The target was a HicB-like antitoxin domain-containing protein from Alphaproteobacteria: MATVIALIHRDEGSDYGISFPDFPGCVSGGATLEDAFRRGRETLAAHVEALVEDDEGLPAVRSLDALKADLALAEDFADAELIGAIEVELPGKSKRINVSLEERLLERIDRRAQSLGLNRSAYLAEAARREMGG

The starting binder was a nanobody of 118 residues: ELQLVESGGGLVQAGGSLTVSCAASGFSIRVNLVGWSRQAPGKERELVAYIGFTNYIKYEDTVKGRFTISRDNAKNTLYLQMNSLKPEDTAMYYCARFRYSRGRIDYWGQGTQVTVSG

Predicted starting complex, target first:
Amino acid sequence: MATVIALIHRDEGSDYGISFPDFPGCVSGGATLEDAFRRGRETLAAHVEALVEDDEGLPAVRSLDALKADLALAEDFADAELIGAIEVELPGKSKRINVSLEERLLERIDRRAQSLGLNRSAYLAEAARREMGG
Amino acid sequence: ELQLVESGGGLVQAGGSLTVSCAASGFSIRVNLVGWSRQAPGKERELVAYIGFTNYIKYEDTVKGRFTISRDNAKNTLYLQMNSLKPEDTAMYYCARFRYSRGRIDYWGQGTQVTVSG
């Protein structure tokens, strides 16, 4: 879990906008503050997944103090009606591990991975995610 | 390696329609904040519209209802459909990637000229 700083602005026409300085493509909004936060949380979670899918890399998630010190954000902070914090699950870094598998099972794993265009590690991670529901 | 290449500008009569497009390479438009800015002669550049992830869209007030921003994520291409064009819409139109939601531009293209006569 990471805590991501959000900025809330009032859009013209009384709608609320929500943006995330460390995730510039992740913008959302709603007719109420509650909708803006709810949709912002949903959008942020999906945006993290999309960044991984598109091989864009994940940004460093900065603290509020670090963001306030960034002069490029001065106007964004000055225009914000509210500063919020939203928790999101970020993918972890890959770790090298050693496992033992029965040799015929490993052969089947490798054949299935190859048929899906995956290497062994990718196949095993996907299979584990699928078994766990996501 | 990052490129934004606009096309589709031209001369059109007042009341007419025009679509400009922007081919992006080197980054994914679906996960970035992308859109259009314009600059008329002697004036400051102004935001026209942007689109974020999940199609959150913002329009500048004077184009709202007349212009439509859209994108084709599979082609990594951004569009601006401009209807009911007025002479005051005459400007160089730039495709842009925005660093922050308050209109700060990270990258932009060469621009495509839109001229509205009459």
């Amino acid at each position: 879990m990471a805590t991501v700083i959000a900025l809330i602005h009032r859009d013209e026409g009384s709608d609320y906008g929500i943006s995330f300085p460390d995730f510039p493509g992740c913008v959302s909004g709603g007719a109420t503050l509650e909708d803006a936060f709810r949709r912002g949380r949903e959008t942020l979670a999906a945006h993290v997944e999309a960044l991984v899918e598109d091989d864009e890399g994940l940004p460093a998630v900065r603290s509020l103090d670090a963001l306030k010190a960034d002069l490029a954000l001065a106007e964004d902070f000055a225009d914000a009606e509210l500063i919020g914090a939203i928790e999101v699950e970020l993918p972890g870094k890959s770790k090298r591990i050693n496992v033992s598998l029965e040799e015929r099972l490993l052969e089947r794993i490798d054949r299935r991975a190859q048929s899906l265009g995956l290497n062994r590690s990718a196949y095993l991670a996907e299979a584990a995610r699928r078994e766990m529901g996501g | 390696e990052l490129q934004l290449v606009e096309s589709g500008g031209g001369l059109v009569q007042a009341g007419g329609s025009l679509t400009v497009s922007c081919a992006a390479s080197g980054f994914s438009i679906r996960v970035n904040l992308v859109g259009w800015s314009r600059q008329a002669p002697g004036k400051e550049r102004e935001l026209v519209a942007y689109i974020g992830f999940t199609n959150y869209i913002k329009y500048e007030d004077t184009v709202k209802g007349r212009f439509t921003i859209s994108r084709d994520n599979a082609k990594n291409t951004l569009y601006l459909q401009m209807n009911s064009l007025k002479p005051e819409d005459t400007a160089m139109y730039y495709c842009a990637r925005f660093r922050y939601s308050r209109g700060r531009i990270d990258y932009w293209g060469q621009g495509t000229q839109v001229t509205v006569s009459g």

The site combined acidic patches, around target Glu53, Asp54 and Glu56 and from Asp70 to Asp79, with nonpolar surface at Pro24, Val27, Ala50, Ala72 and Leu73. All three nanobody binding loops, CDR1 to CDR3, reached it. Residues are numbered sequentially along each chain, not by an antibody scheme. All structures and effects on binding were computed with a model rather than measured.

## Mutant 1: positions 56 and 99

With phenylalanine in place of Tyr56 and tyrosine in place of Arg99, predicted affinity increased. In CDR3, Arg99 had only grazed target Pro24, whereas Tyr99 hydrogen-bonded to target Arg62 and Asp70 and lay against Ala72 and Leu73. A ring with a polar tip plausibly suited this mixed surface. In CDR2, Phe56 kept contact with target Val27 but lost the hydrogen bond to Asp11. This mutant became the parent sequence, the basis for further substitutions.

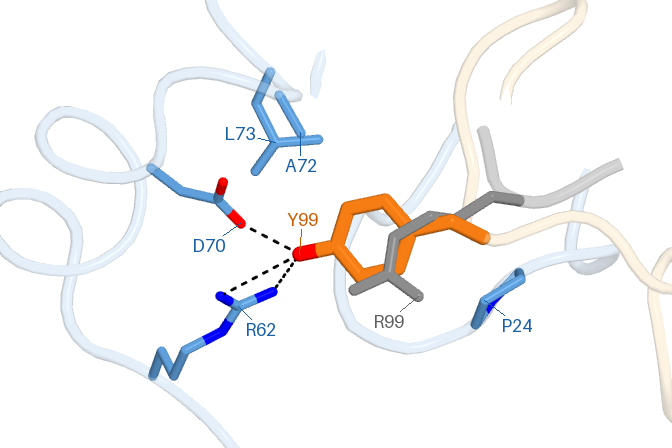
Tyrosine (orange) in place of Arg99 (gray), with target Pro24, Arg62, Asp70, Ala72 and Leu73 in blue. Only one of the repeated predictions is pictured each time, with dashes for its possible hydrogen bonds; the text counts only contacts that most of the models share.

## Mutant 2: positions 56 and 101

Tyrosine in place of Phe56 and glutamine in place of Ser101 left computed binding about the same. The restored tyrosine did not recover its bond to target Asp11. Gln101 in CDR3 gained a hydrogen bond to target Ser19, without evident benefit, and the parent sequence stayed.

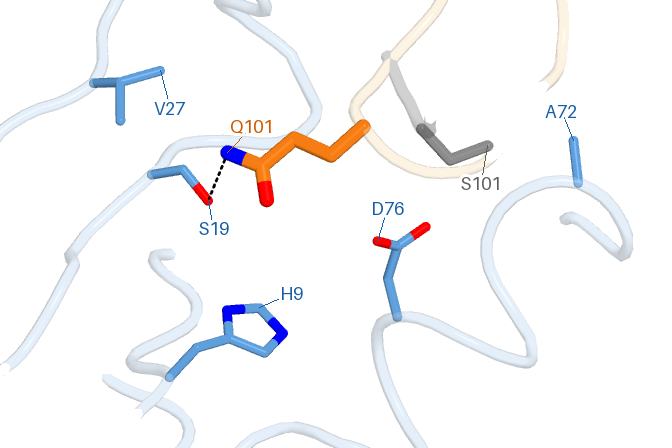
Glutamine in place of Ser101, with target His9, Ser19 and Asp76.

## Mutant 3: positions 54 and 104

Serine in place of Thr54 and valine in place of Arg104 were predicted to weaken binding. CDR2 lost the hydrogen bond from Thr54 to the target Val27 backbone, and in CDR3 valine scarcely reached target Ala72, where arginine had rested. Neither substitution was kept.

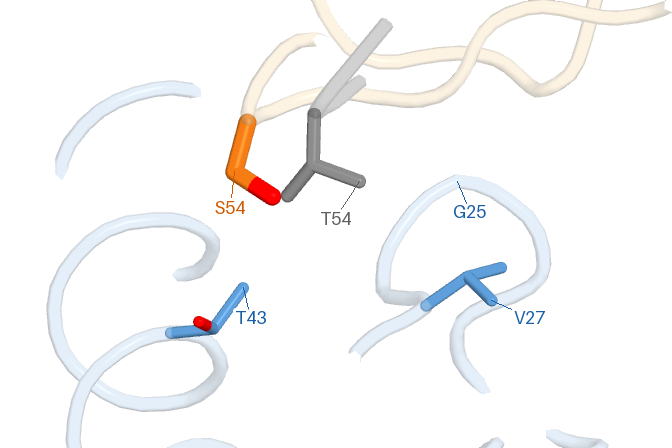
Serine in place of Thr54, with target Gly25, Val27 and Thr43.

## Mutant 4: positions 30 and 99

The calculation strongly disfavored asparagine in place of both Arg30 and Tyr99. No reliable complex emerged, so the new contacts were unknown. In the parent sequence, Arg30 of CDR1 formed salt bridges with target Glu53 and Asp54. Short, neutral asparagine could supply neither that charge nor the ring of Tyr99.

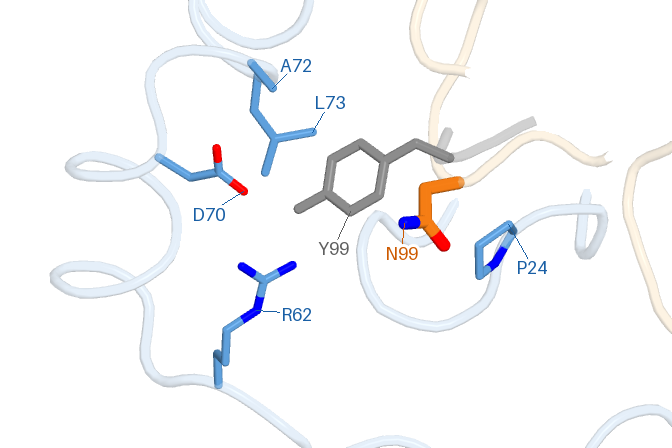
Asparagine in place of Tyr99, overlaid on the parent's pose, with target Arg62, Asp70, Ala72 and Leu73.

## Mutant 5: positions 31 and 53

Threonine in place of Val31 and tyrosine in place of Phe53 sharply decreased predicted affinity, and the binder could not be placed with confidence. Val31 in CDR1 and Phe53 in CDR2 had both leaned on the target helix at His47 and Ala50. Each substitution added a hydroxyl, which may have been costly to bury there.

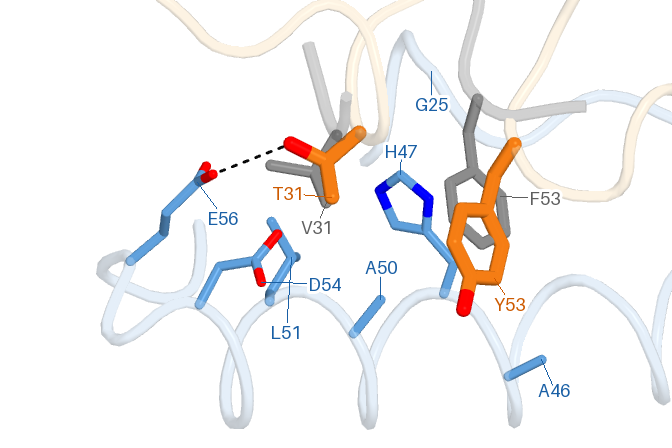
Threonine in place of Val31 and tyrosine in place of Phe53, with target Ala46, His47, Ala50 and Leu51.

## Mutant 6: positions 99 and 101

With methionine in place of Tyr99 and alanine in place of Ser101, computed binding went down steeply. Methionine lost the hydrogen bonds to target Arg62 and Asp70 and only brushed Pro24 and Ala72. Binder position 101 made little contact before or after, suggesting that the missing tyrosine mattered more.

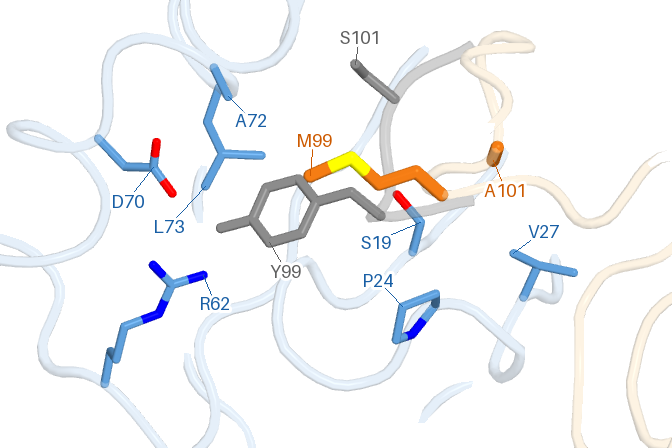
Methionine in place of Tyr99 and alanine in place of Ser101, with target Ser19, Arg62, Asp70 and Ala72.

## Mutant 7: positions 28 and 104

Phenylalanine in place of binder Ser28 and proline in place of Arg104 were expected to reduce affinity greatly. The model found no trustworthy arrangement. The CDR1 serine had hydrogen-bonded to target Asp54, which a phenyl ring could not do, and proline may have distorted CDR3.

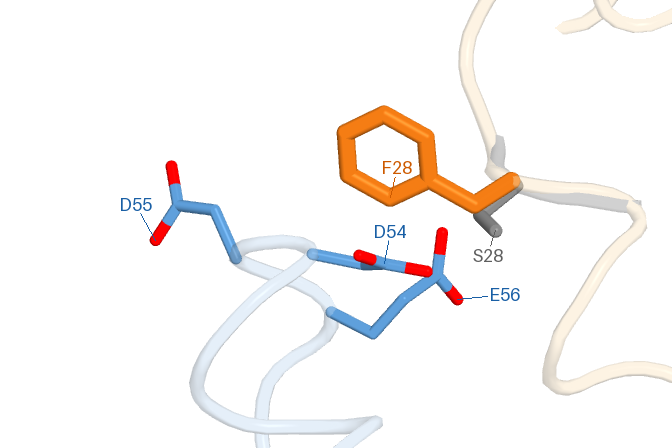
Phenylalanine in place of binder Ser28, overlaid on the parent's pose, with target Asp54, Asp55 and Glu56.

## Mutant 8: positions 52 and 100

Alanine in place of Gly52 and asparagine in place of Tyr100 were predicted to strengthen binding. The added methyl group in CDR2 settled against target Val27. In CDR3, Tyr100 had hydrogen-bonded to target Ser19 and covered a patch including Phe20, Pro21 and Leu73. Asn100 instead bonded to target Asp76 and the Ala72 backbone. Either substitution could have supplied the gain, and both entered the parent sequence.

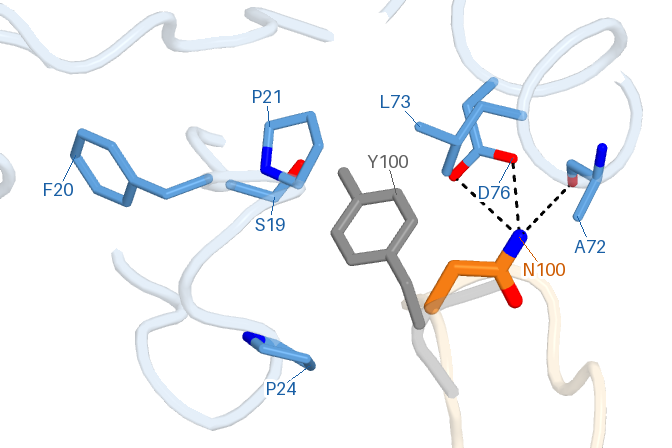
Asparagine in place of Tyr100, with target Ser19, Pro21, Ala72 and Asp76.

## Mutant 9: positions 27 and 100

Predicted affinity decreased greatly with glycine in place of Phe27 and arginine in place of Asn100. Arg100 formed salt bridges with target Asp76 and Asp79, but asparagine's bond to the target Ala72 backbone disappeared, as did the contact of binder Ala52 with target Val27. Binder position 27 hardly met the target either way, although glycine might have loosened CDR1.

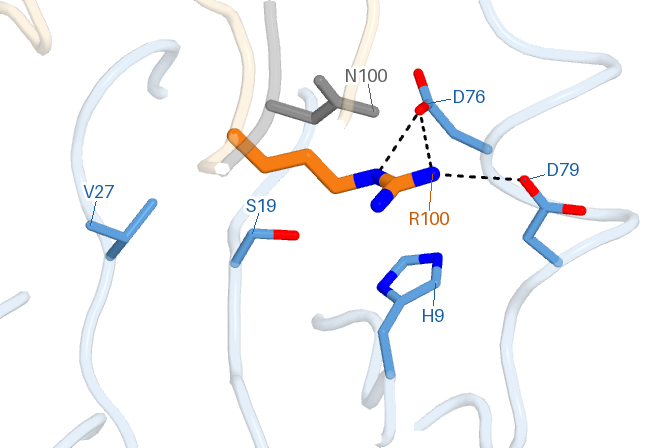
Arginine in place of Asn100, with the parent overlaid on the new pose, near target His9, Ser19, Asp76 and Asp79.

## Mutant 10: positions 32 and 99

Tyrosine in place of Asn32 and arginine in place of Tyr99 were disfavored by the calculation. Tyr32 in CDR1 preserved a hydrogen bond to target Glu56. The binder shifted, and Arg99 paired with target Asp76, giving up tyrosine's bonds to Arg62 and Asp70. Its new contacts apparently did not compensate.

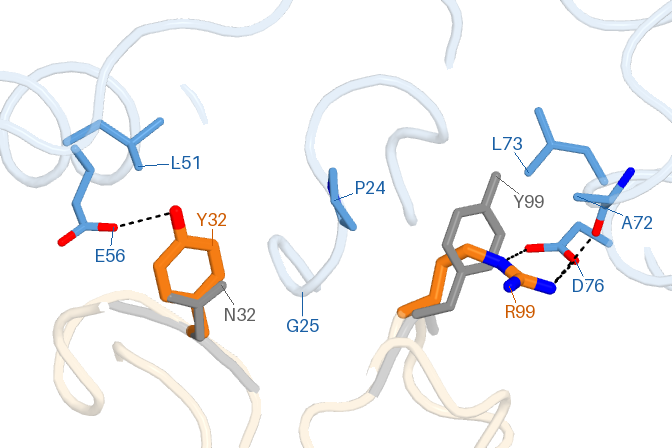
Arginine in place of Tyr99 and tyrosine in place of Asn32, with the parent overlaid on the new pose, near target Pro24, Glu56 and Asp76.

## Mutant 11: positions 56 and 98

Leucine in place of Phe56 and tyrosine in place of Phe98 made little difference to predicted affinity. Leucine touched target Val27 more lightly than phenylalanine had, and either ring at CDR3 position 98 merely skimmed target Pro24. The parent sequence was retained.

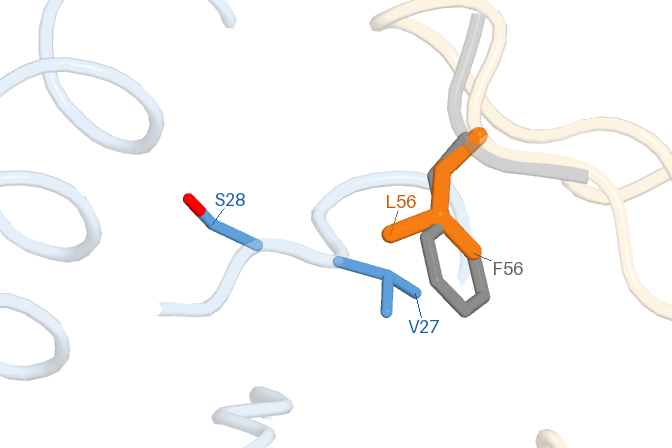
Leucine in place of Phe56, with target Val27 and Ser28.

## Mutant 12: positions 33 and 101

Computed binding went far down with tryptophan in place of Leu33 and glutamate in place of Ser101. Leu33 in CDR1 had rested on target Pro24. In a shifted pose, Trp33 met target Gly25 and Val27, and Glu101 hydrogen-bonded to target His9 and Ser19. Binder Ser28 and Val31 lost packing against target Glu56, perhaps because the bulky indole displaced their loop.

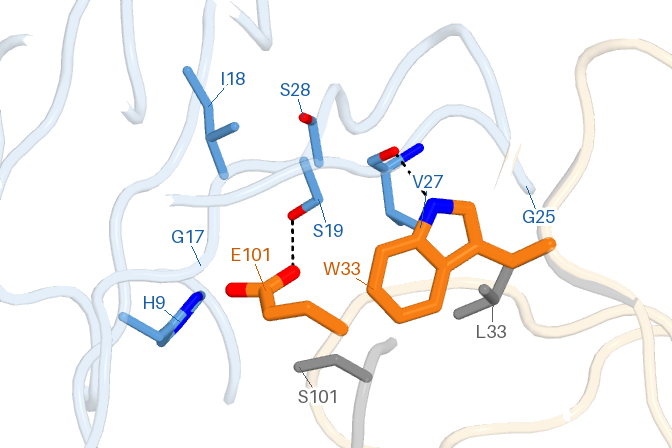
Glutamate in place of Ser101 and tryptophan in place of Leu33, with the parent overlaid on the new pose, near target His9, Ser19, Gly25 and Val27.

## Mutant 13: positions 54 and 101

The calculation favored leucine in place of Thr54 together with proline in place of Ser101. The contacts did not readily explain why: both new residues made only glancing contact, and threonine's bond to the target Val27 backbone was lost, though binder Phe56 gained packing against target Ser28. Proline may have stiffened CDR3 in a useful shape. Both substitutions joined the parent sequence.

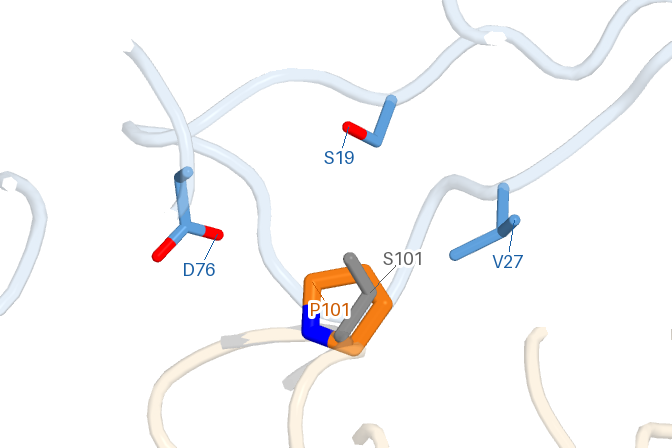
Proline in place of Ser101, with target Ser19, Val27 and Asp76.

## Mutant 14: positions 28 and 33

Arginine in place of binder Ser28 and isoleucine in place of Leu33 were predicted to weaken binding severely. Despite its complementary charge, arginine lay against target Asp54 and Glu56 without serine's hydrogen bonds. Ile33 extended its packing to target Gly25 and Val27, but binder Asn32 and Tyr99 lost their respective bonds to target Glu56 and Asp70.

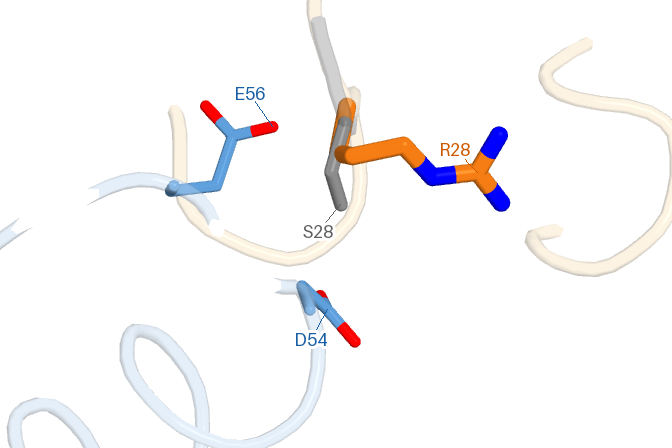
Arginine in place of binder Ser28, with target Asp54 and Glu56.

## Mutant 15: positions 30 and 56

Leucine in place of Arg30 and serine in place of Phe56 were expected to reduce affinity. Leucine forfeited the salt bridges to target Glu53 and Asp54, while Ser56 traded packing against target Val27 and Ser28 for a hydrogen bond to the Val27 backbone. Either loss could have been responsible.

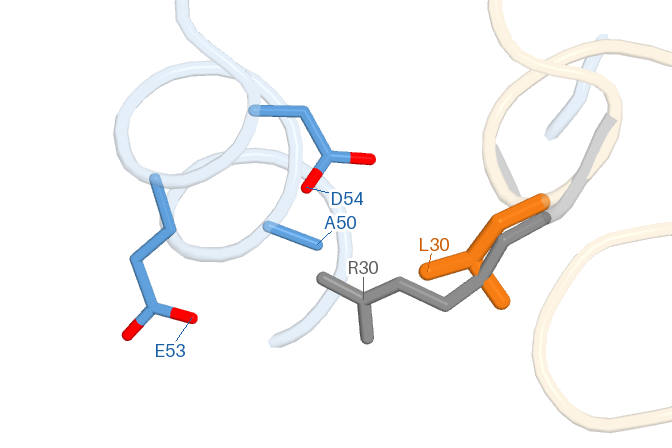
Leucine in place of Arg30, with target Ala50, Glu53 and Asp54.

## What the predictions favored

Mutant 13 was the best design, with a confidently modelled interface and much higher predicted affinity than the start. It carried Ala52, Leu54, Phe56, Tyr99, Asn100 and Pro101.

Its sequence was: ELQLVESGGGLVQAGGSLTVSCAASGFSIRVNLVGWSRQAPGKERELVAYIAFLNFIKYEDTVKGRFTISRDNAKNTLYLQMNSLKPEDTAMYYCARFYNPRGRIDYWGQGTQVTVSG

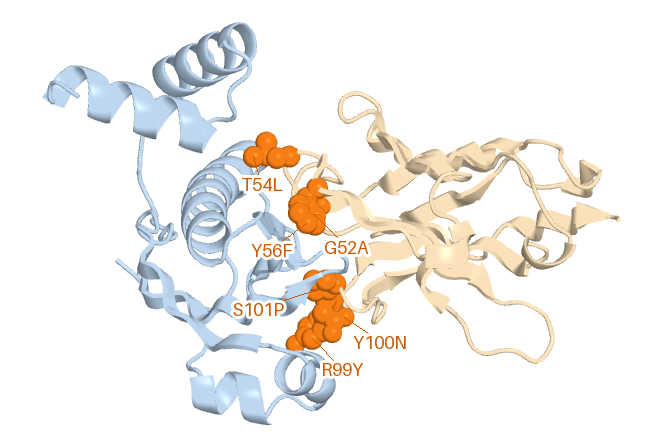
The whole final complex, with the target pale blue, the binder pale orange and side chains that differ from the start as orange spheres.

Because substitutions came in pairs, preferences at single positions remained inferences. In CDR3, the clearest was for tyrosine at 99, bonding to target Arg62 and Asp70 while covering Ala72 and Leu73; every mutant that replaced it fared worse. The predictions also favored a compact amide at binder position 100, facing target Asp76, together with alanine at 52 against target Val27. Binder Arg102, never varied, formed salt bridges with target Glu75 and Asp79.

Along the target stretch from Ala46 to Glu56, the predictions favored keeping the binder's small hydrogen-bonding Ser28, positive Arg30, and nonpolar Val31 and Phe53. Binder positions 56, 98 and 101 were more permissive, with 56 accepting aromatic residues or leucine. The changes to avoid were extra bulk at binder positions 28 or 33, hydroxyls at 31 and 53 together, and arginine at 28, 99 or 100. Even on this acidic site, new salt bridges did not raise predicted affinity when established hydrogen bonds and packing were lost.